The target is a CsbD-like domain-containing protein from Desulfuromonadales.

Target sequence: MTNEELRARWHQLRGLAREFWGELTGDDVNFIGGQRELLVGKLEEKYGMSREEAEKQVEEFFNSVAGPEA

Starting antibody Fv, numbered sequentially along each chain: VH: EVQLVQSGAEVKKPGSSVKVSCKASGYTSTRAYIHWVRQAPGQGLEWIGEILTGFGITNYNQKFKDRATLTVDKSTSTAYMELSSLRSEDTAVYYCAREPHQPTYKRREIIWGQGTLVTVSS VL: DIQMTQSPSSVSASVGDRVTITCKASQGISKNLAWYQQKPGKSPKLLIYAANKLQSGVPSRFSDSGSGTDFTLTISSLQPEDFATYFCQQKSRDPYTFGGGTKVEIK

Predicted structure:
């Protein structure tokens, strides 16, 4: 999933992101606004993940929700 | 409180396959990575790969990608590692290890199974 | 792949000694390192993971330090139950490679 696709789809994906990462709040997903770097930063903040761990989990999320129908 | 119980030792011929199981017990409601690691006799540890439970997302060490298959049966809370085209150098103790998917700074626990000896001999 | 070079390969020590084990990564791994203890015939046990956090039930005589490429595990006063083999593992990038191990044995 590209950064442009993430921004375009964020309103559809934000609920799934909160299921995937239970510590993300409504304010967090509003702040992220579909921006990949802000998502990575919130995972580092909320979970104490390293950047490498957060980036790994973001790719896992994209793989779990990405589909050809878009 | 989580325990991992692995299947028993196996003796295999070269060219065959082995499938090792790793059953989780206790409260395991959270998603986790199940890692697979092996240790040849008198040798160090070698990471084979991982599978994220709930989503089935796999990640393999390139060394094993053509021969290893990781799966999970959600109904039994059991992870499996299958290694094909066995060679004598695949003789090792095979371990599973569980790592929580969503750690907190207080809950990063990695729990290991007891190990499964796989002996490959002609 | 990130290579983990662990030294020494073995240490002969007495109860009460300070033991220092080092791990060097071939590339920067920040603090993404775990330390394990393995006794003969047993599975590895996690001692310390990233950010110098001792696991529950691990004695305070175990500590680590380091960031980037150079890491150290220290046992401040060796006890009889500490005679084992110790491994580091980098957890920065797959494959999550281990050091070759350090056997701590009775002098």
């Amino acid at each position: 999933m590209t950064n442009e696709e993430l921004r375009a789809r964020w309103h559809q994906l934000r609920g799934l992101a909160r299921e995937f990462w239970g510590e993300l709040t409504g304010d967090d997903v509003n702040f992220i606004g579909g921006q990949r770097e802000l998502l990575v930063g919130k995972l580092e903040e909320k979970y104490g993940m390293s950047r490498e761990e957060a980036e790994k989990q973001v790719e896992e999320f994209f793989n779990s929700v990405a589909g050809p129908e878009a | 409180e989580v325990q991992l119980v692995q299947s028993g030792a196996e003796v295999k011929k070269p060219g065959s396959s082995v499938k090792v199981s790793c059953k989780a017990s206790g409260y395991t409601s959270t998603r986790a990575y199940i890692h697979w690691v092996r240790q040849a006799p008198g040798q160090g540890l070698e990471w084979i790969g991982e599978i994220l439970t709930g989503f089935g997302i796999t990640n393999y060490n390139q060394k094993f990608k053509d021969r290893a298959t990781l799966t999970v049966d959600k109904s039994t809370s059991t992870a499996y590692m299958e290694l094909s085209s066995l060679r004598s150098e695949d003789t090792a103790v095979y371990y599973c290890a569980r790592e929580p998917h969503q750690p907190t700074y207080k809950r990063r626990e990695i729990i290991w199974g007891q190990g499964t000896l796989v002996t490959v001999s002609s | 792949d990130i290579q983990m070079t662990q030294s020494p390969s073995s240490v002969s020590a007495s109860v009460g000694d300070r033991v220092t084990i080092t791990c060097k990564a071939s590339q920067g791994i920040s603090k993404n390192l775990a330390w394990y203890q393995q006794k003969p015939g047993k599975s590895p046990k996690l001692l310390i993971y990233a950010a110098n956090k001792l696991q529950s039930g691990v004695p305070s005589r175990f500590s680590d330090s380091g960031s980037g490429t150079d890491f150290t595990l220290t046992i401040s006063s060796l006890q009889p139950e500490d005679f084992a083999t110790y491994f580091c593992q980098q957890k920065s990038r797959d494959p999550y490679t281990f050091g070759g191990g350090t056997k701590v044995e009775i002098k």

All structures and binding changes here are computed predictions, not measurements.

The first variant has aspartate in place of VH Glu50, a CDR-H2 residue that forms a salt bridge with target Lys56. Predicted affinity after the swap stands far below that of the parent sequence. No reliable pose emerges. Aspartate keeps the charge but is one carbon shorter, so it may struggle to reach the lysine.

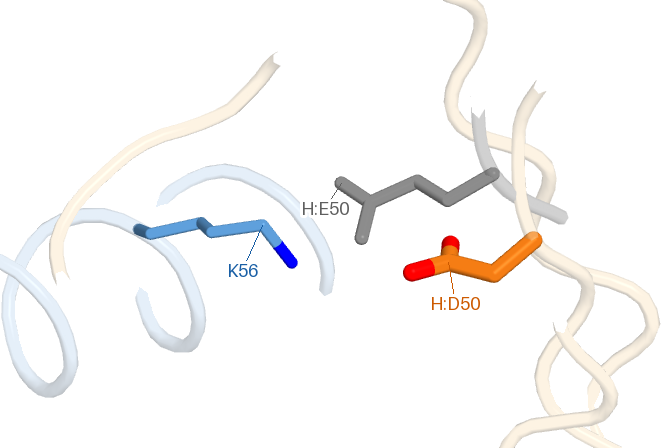
Aspartate in place of VH Glu50 near target Lys56, with the old side chain gray, the new one orange and target residues blue. Dashes in these pictures mark polar contacts in a single prediction; only those that persist from model to model count as bonds in the text.

Next is aspartate in place of VL Arg93, in CDR-L3, which has no consistent contact with the target. Once this swap is made, the binder is expected to grip far more loosely than the parent sequence does. Its placement is uncertain, and contacts do not explain the loss. Reversing the charge may be costly near an acidic target surface.

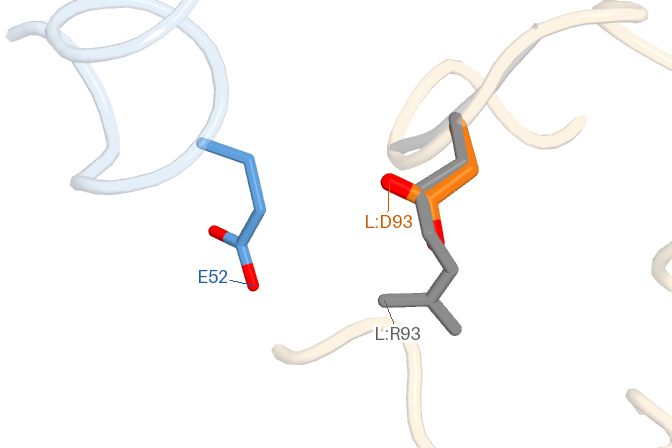
Aspartate in place of VL Arg93, overlaid on the parent pose, with target Glu52.

Proline goes in place of VH Tyr33, a CDR-H1 residue that lies against target Lys56 and Glu60 and hydrogen-bonds to the latter. The change hurts predicted binding. The model settles on no clear pose. Proline lacks both the aromatic ring and the hydroxyl, and may also distort the backbone.

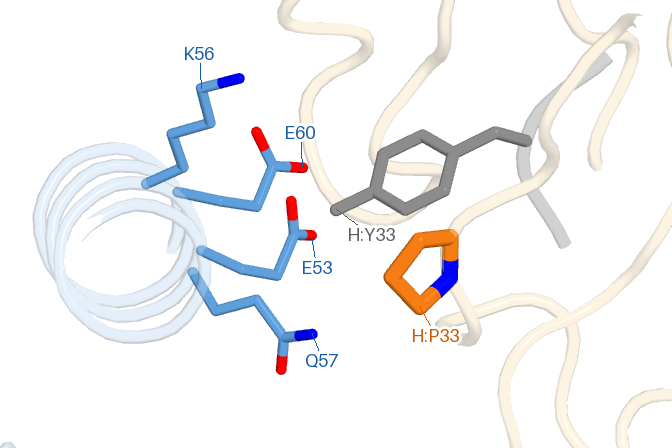
Proline in place of VH Tyr33, with target Glu53, Lys56, Gln57 and Glu60.

Methionine in place of VH Tyr33 replaces the same partner of target Lys56 and Glu60. This pushes modelled binding sharply downward. Again the pose is unresolved. A flexible hydrophobic chain is probably a poor substitute for a flat ring that also donates a hydrogen bond.

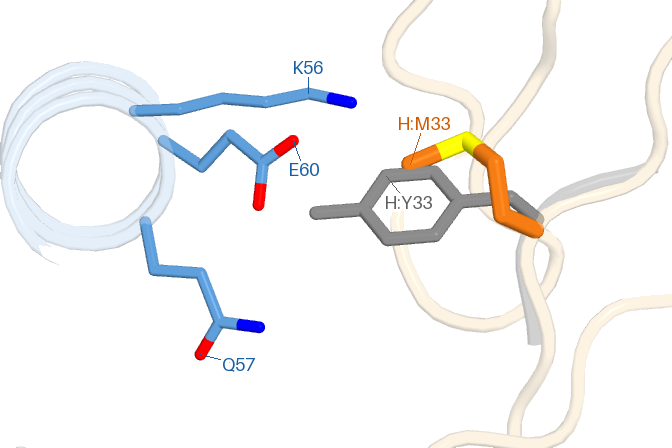
Methionine in place of VH Tyr33, overlaid on the parent pose, with target Lys56, Gln57 and Glu60.

In CDR-H2, tyrosine goes in place of VH Phe55, which rests against target Phe20 and Ser64. The prediction flags this variant as probably much tighter than the parent sequence, and the swap is carried forward. Tyr55 touches the same two residues, so the contacts leave the gain unexplained. Its hydroxyl may suit a partly exposed site while the ring preserves the packing.

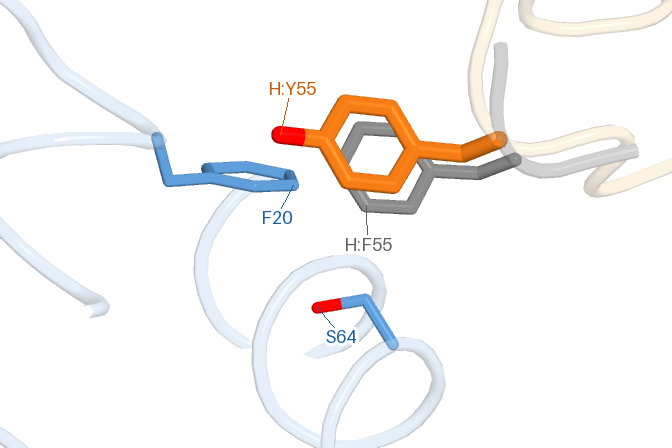
Tyrosine in place of VH Phe55, with target Phe20 and Ser64.

On this new parent sequence, proline is again tried in place of VH Tyr33, which still contacts target Lys56 and hydrogen-bonds to Glu60. The computed interaction loses much of its strength. No dependable pose is found, which suggests that VH Tyr55 cannot make up for the missing CDR-H1 ring.

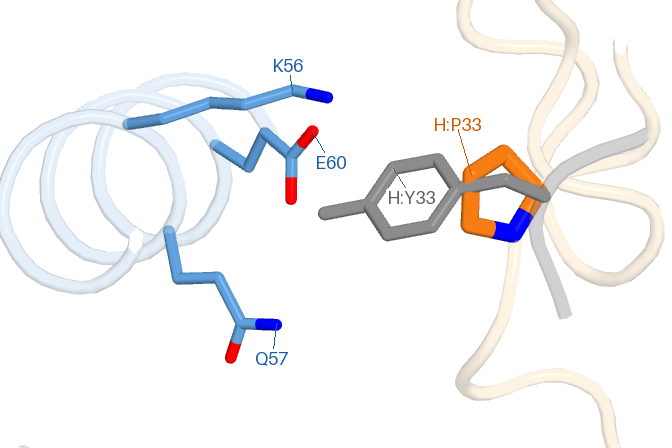
Proline in place of VH Tyr33, overlaid on the parent pose, with target Lys56, Gln57 and Glu60.

In CDR-H3, proline goes in place of VH Gln102, which hydrogen-bonds to the backbone of target Phe20 and leans on Trp21 and Tyr47. Predicted affinity ends up far below that of the parent sequence. Proline keeps both aromatic contacts but drops the hydrogen bond. VH His101 also loses its backbone hydrogen bond to target Gln57, while VH Tyr33 and Pro103 come away from target Lys56 and Tyr47, respectively. A second consecutive proline may bend the loop out of its useful shape.

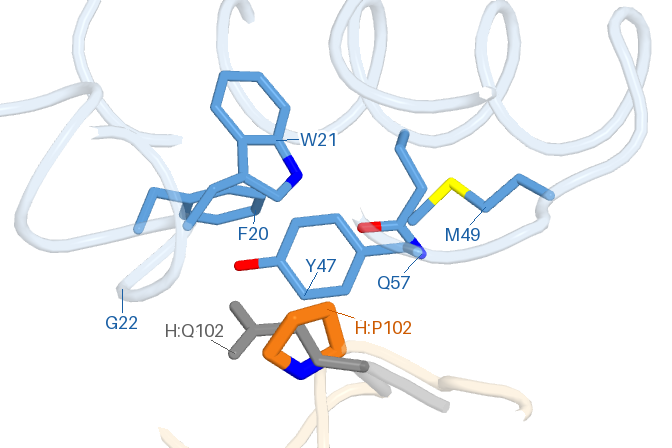
Proline in place of VH Gln102, with target Phe20, Trp21, Tyr47 and Gln57.

The next variant has serine in place of VH Tyr55, the ring against target Phe20 and Ser64. With this swap, the binder is predicted to hold the target much more loosely than the parent sequence does. The complex cannot be placed with confidence. Serine is probably too small and polar to cover target Phe20.

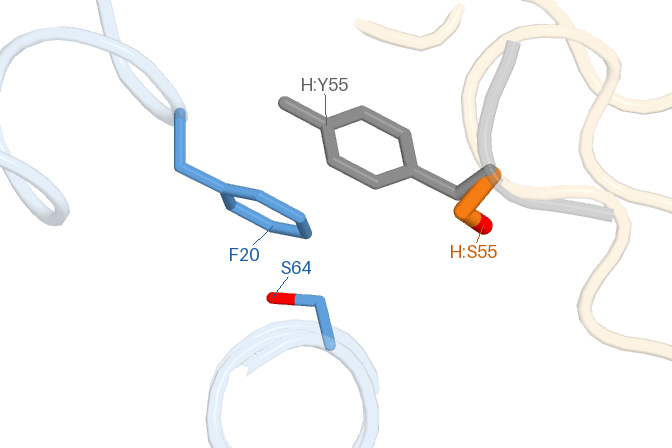
Serine in place of VH Tyr55, overlaid on the parent pose, with target Phe20 and Ser64.

Leucine goes in place of VH Gln102, the partner of target Trp21, Tyr47 and the Phe20 backbone. The change helps predicted binding and joins the parent sequence. Leu102 sits against target Tyr47 without the glutamine's hydrogen bond, and VH Arg31 loses its bond to the backbone of target Glu19. A nonpolar side chain may suit this aromatic patch well enough to outweigh both losses.

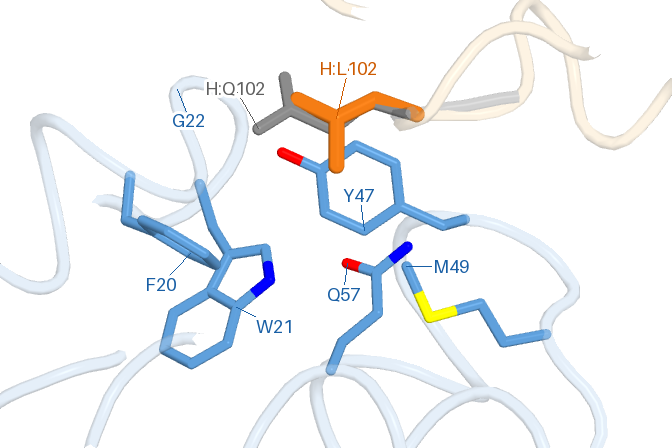
Leucine in place of VH Gln102, with target Phe20, Trp21, Tyr47 and Met49.

In CDR-L3, tyrosine goes in place of VL Asp94, which makes no lasting target contact. This moves computed binding upward, and the swap is kept. Tyr94 lies against target Lys56. VH Arg31 regains its bond to target Glu19, VH Leu52 meets target Phe20, and VH Asn59 hydrogen-bonds to target Glu60. Meanwhile, VH His101 gives up packing against target Gln57 and a hydrogen bond to Glu60. The gain may come from covering the lysine's hydrocarbon stem, removing a negative charge near an acidic surface, or both.

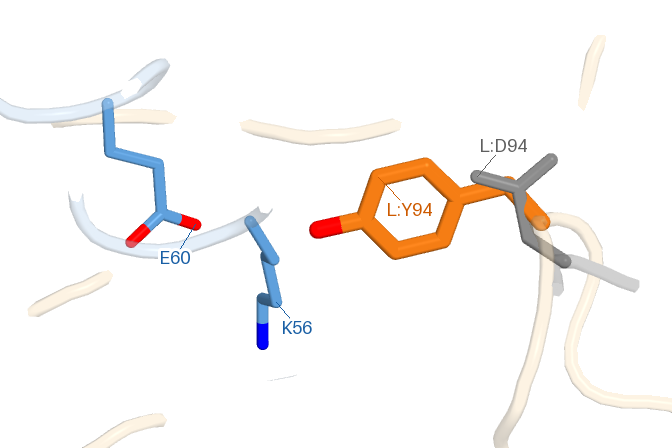
Tyrosine in place of VL Asp94, with target Lys56 and Glu60.

Threonine is tried in place of VH Tyr55, which now touches only target Phe20. The model marks this variant as probably far looser than the parent sequence. The pose shifts, and Thr55 finds no stable contact. VH Arg31 loses its bonds to the backbone of target Glu19 and Phe20, and VH Pro103 leaves target Tyr47. Threonine seems too short to anchor this part of the interface.

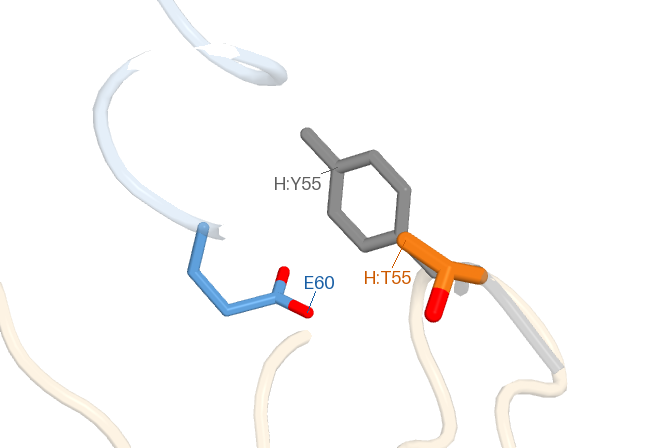
Threonine in place of VH Tyr55, with the parent binder overlaid on the variant's pose and target Glu60 drawn.

Tyrosine goes in place of VH Pro103, a CDR-H3 residue nestled against target Tyr47 and Met49. The modelled interaction is far weaker than that of the parent sequence. Despite its size, Tyr103 only grazes target Tyr47, Met49 and Glu53. Proline's compact ring probably fits here while also fixing the turn of the loop.

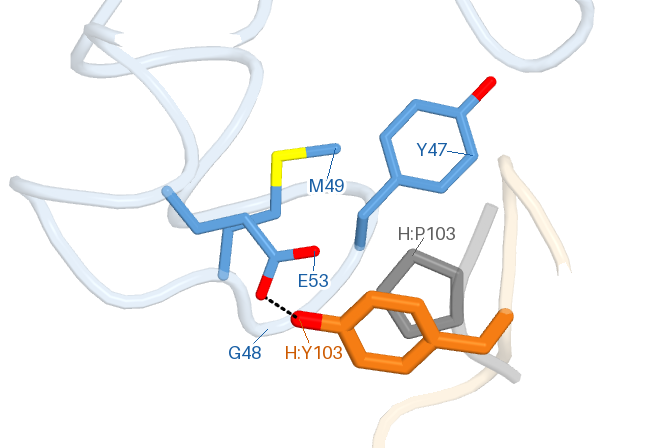
Tyrosine in place of VH Pro103, with target Tyr47, Gly48, Met49 and Glu53.

Next is isoleucine in place of VH Leu102, which in the current parent sequence contacts both target Trp21 and Tyr47. Expected affinity after the swap stands far lower. Ile102 keeps only target Tyr47, and VH Pro103 loses its own contact with that ring. Branching next to the backbone may crowd the loop, so shape appears to matter as well as hydrophobicity.

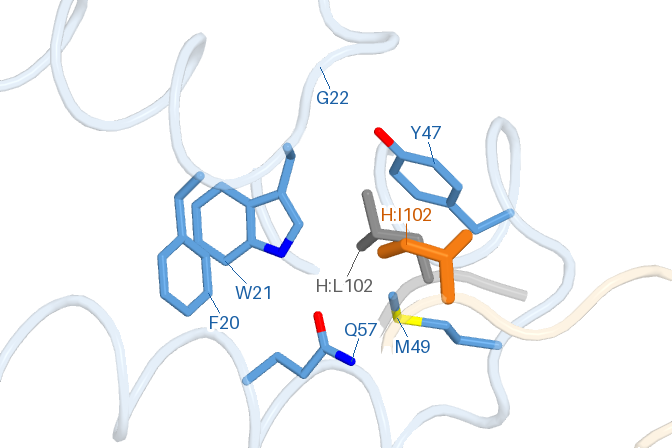
Isoleucine in place of VH Leu102, with target Phe20, Trp21, Tyr47 and Met49.

Isoleucine goes in place of VH Tyr55, the neighbour of target Phe20. Once the swap is made, the binder is predicted to grip more loosely than the parent sequence does. Ile55 touches target Phe20 and Ser64, and VH Arg31 and His101 gain packing against target Phe20 and Gln57, respectively. However, VH Arg31 and Asn59 lose their hydrogen bonds to the target. Hydrophobic bulk seems to replace part of the ring's role, consistent with a milder loss than for serine or threonine.

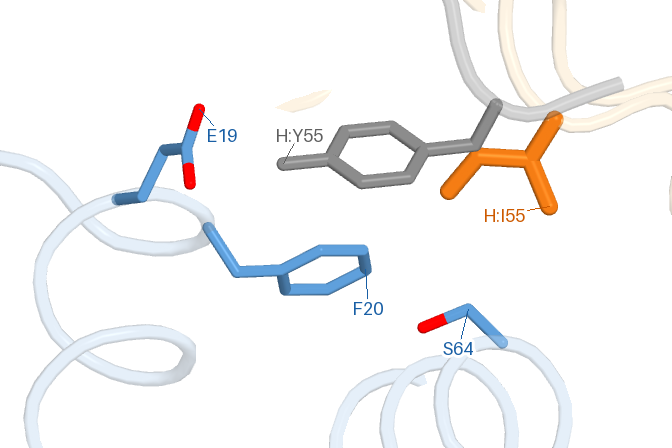
Isoleucine in place of VH Tyr55, with target Glu19, Phe20 and Ser64.

Asparagine goes in place of VH Pro103, which lies against target Tyr47 and Met49. The change badly hurts predicted binding. Asn103 merely brushes target Tyr47. Some packing is gained elsewhere, but VH Leu52 leaves target Phe20, and VH Asn59 and His101 each lose a hydrogen bond, to target Glu60 and Gln57 respectively. As with tyrosine here, the likely cost is the loss of proline's rigid, close fit.

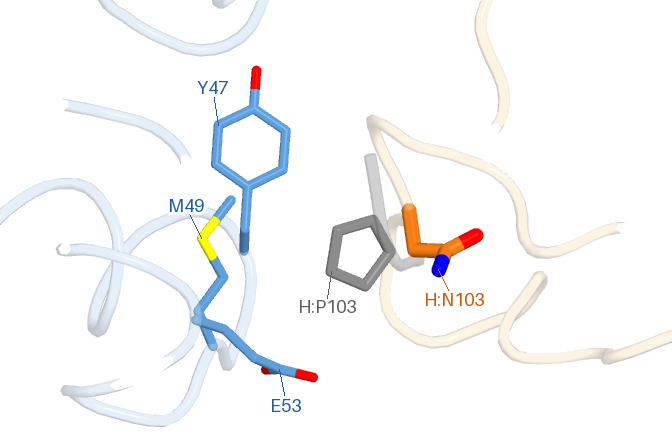
Asparagine in place of VH Pro103, with target Tyr47, Met49 and Glu53.

The highest-ranked design combines VH Tyr55, VH Leu102 and VL Tyr94. It is predicted to bind far better than the starting Fv, with a confidently modelled interface.

Final sequence: VH: EVQLVQSGAEVKKPGSSVKVSCKASGYTSTRAYIHWVRQAPGQGLEWIGEILTGYGITNYNQKFKDRATLTVDKSTSTAYMELSSLRSEDTAVYYCAREPHLPTYKRREIIWGQGTLVTVSS VL: DIQMTQSPSSVSASVGDRVTITCKASQGISKNLAWYQQKPGKSPKLLIYAANKLQSGVPSRFSDSGSGTDFTLTISSLQPEDFATYFCQQKSRYPYTFGGGTKVEIK

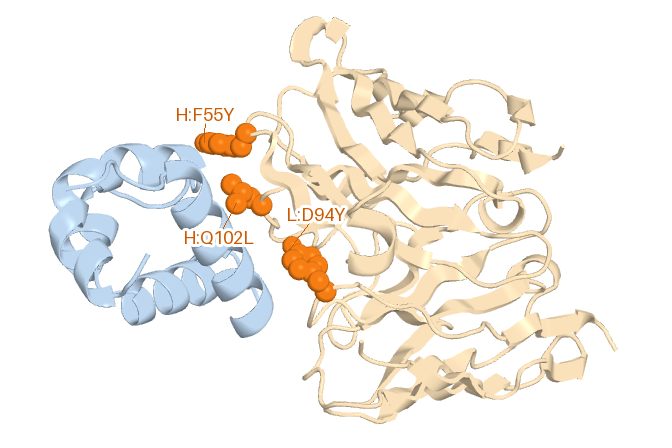
The whole final complex, with the target pale blue, the binder pale orange and the side chains that differ from the start as orange spheres.

The predictions favor a binder that covers the target's Phe20, Trp21, Tyr47 and Met49 with well-fitted side chains. That means an aromatic ring at VH 55, preferably tyrosine, along with leucine at VH 102 and proline at VH 103. Around target Lys56 and Glu60, they favor tyrosines at VH 33 and VL 94 and the full reach of glutamate at VH 50. Hydrogen bonds from VH Arg31, Asn59 and His101 and VL Asn32 support the modelled interface, as does a salt bridge from VH Arg108 to target Glu53, though no swap tests these directly.

The predictions disfavor non-aromatic residues at VH 33 and 55, a shorter acid at VH 50, proline or isoleucine at VH 102, and tyrosine or asparagine at VH 103. They also favor keeping arginine over aspartate at VL 93, even without a direct contact.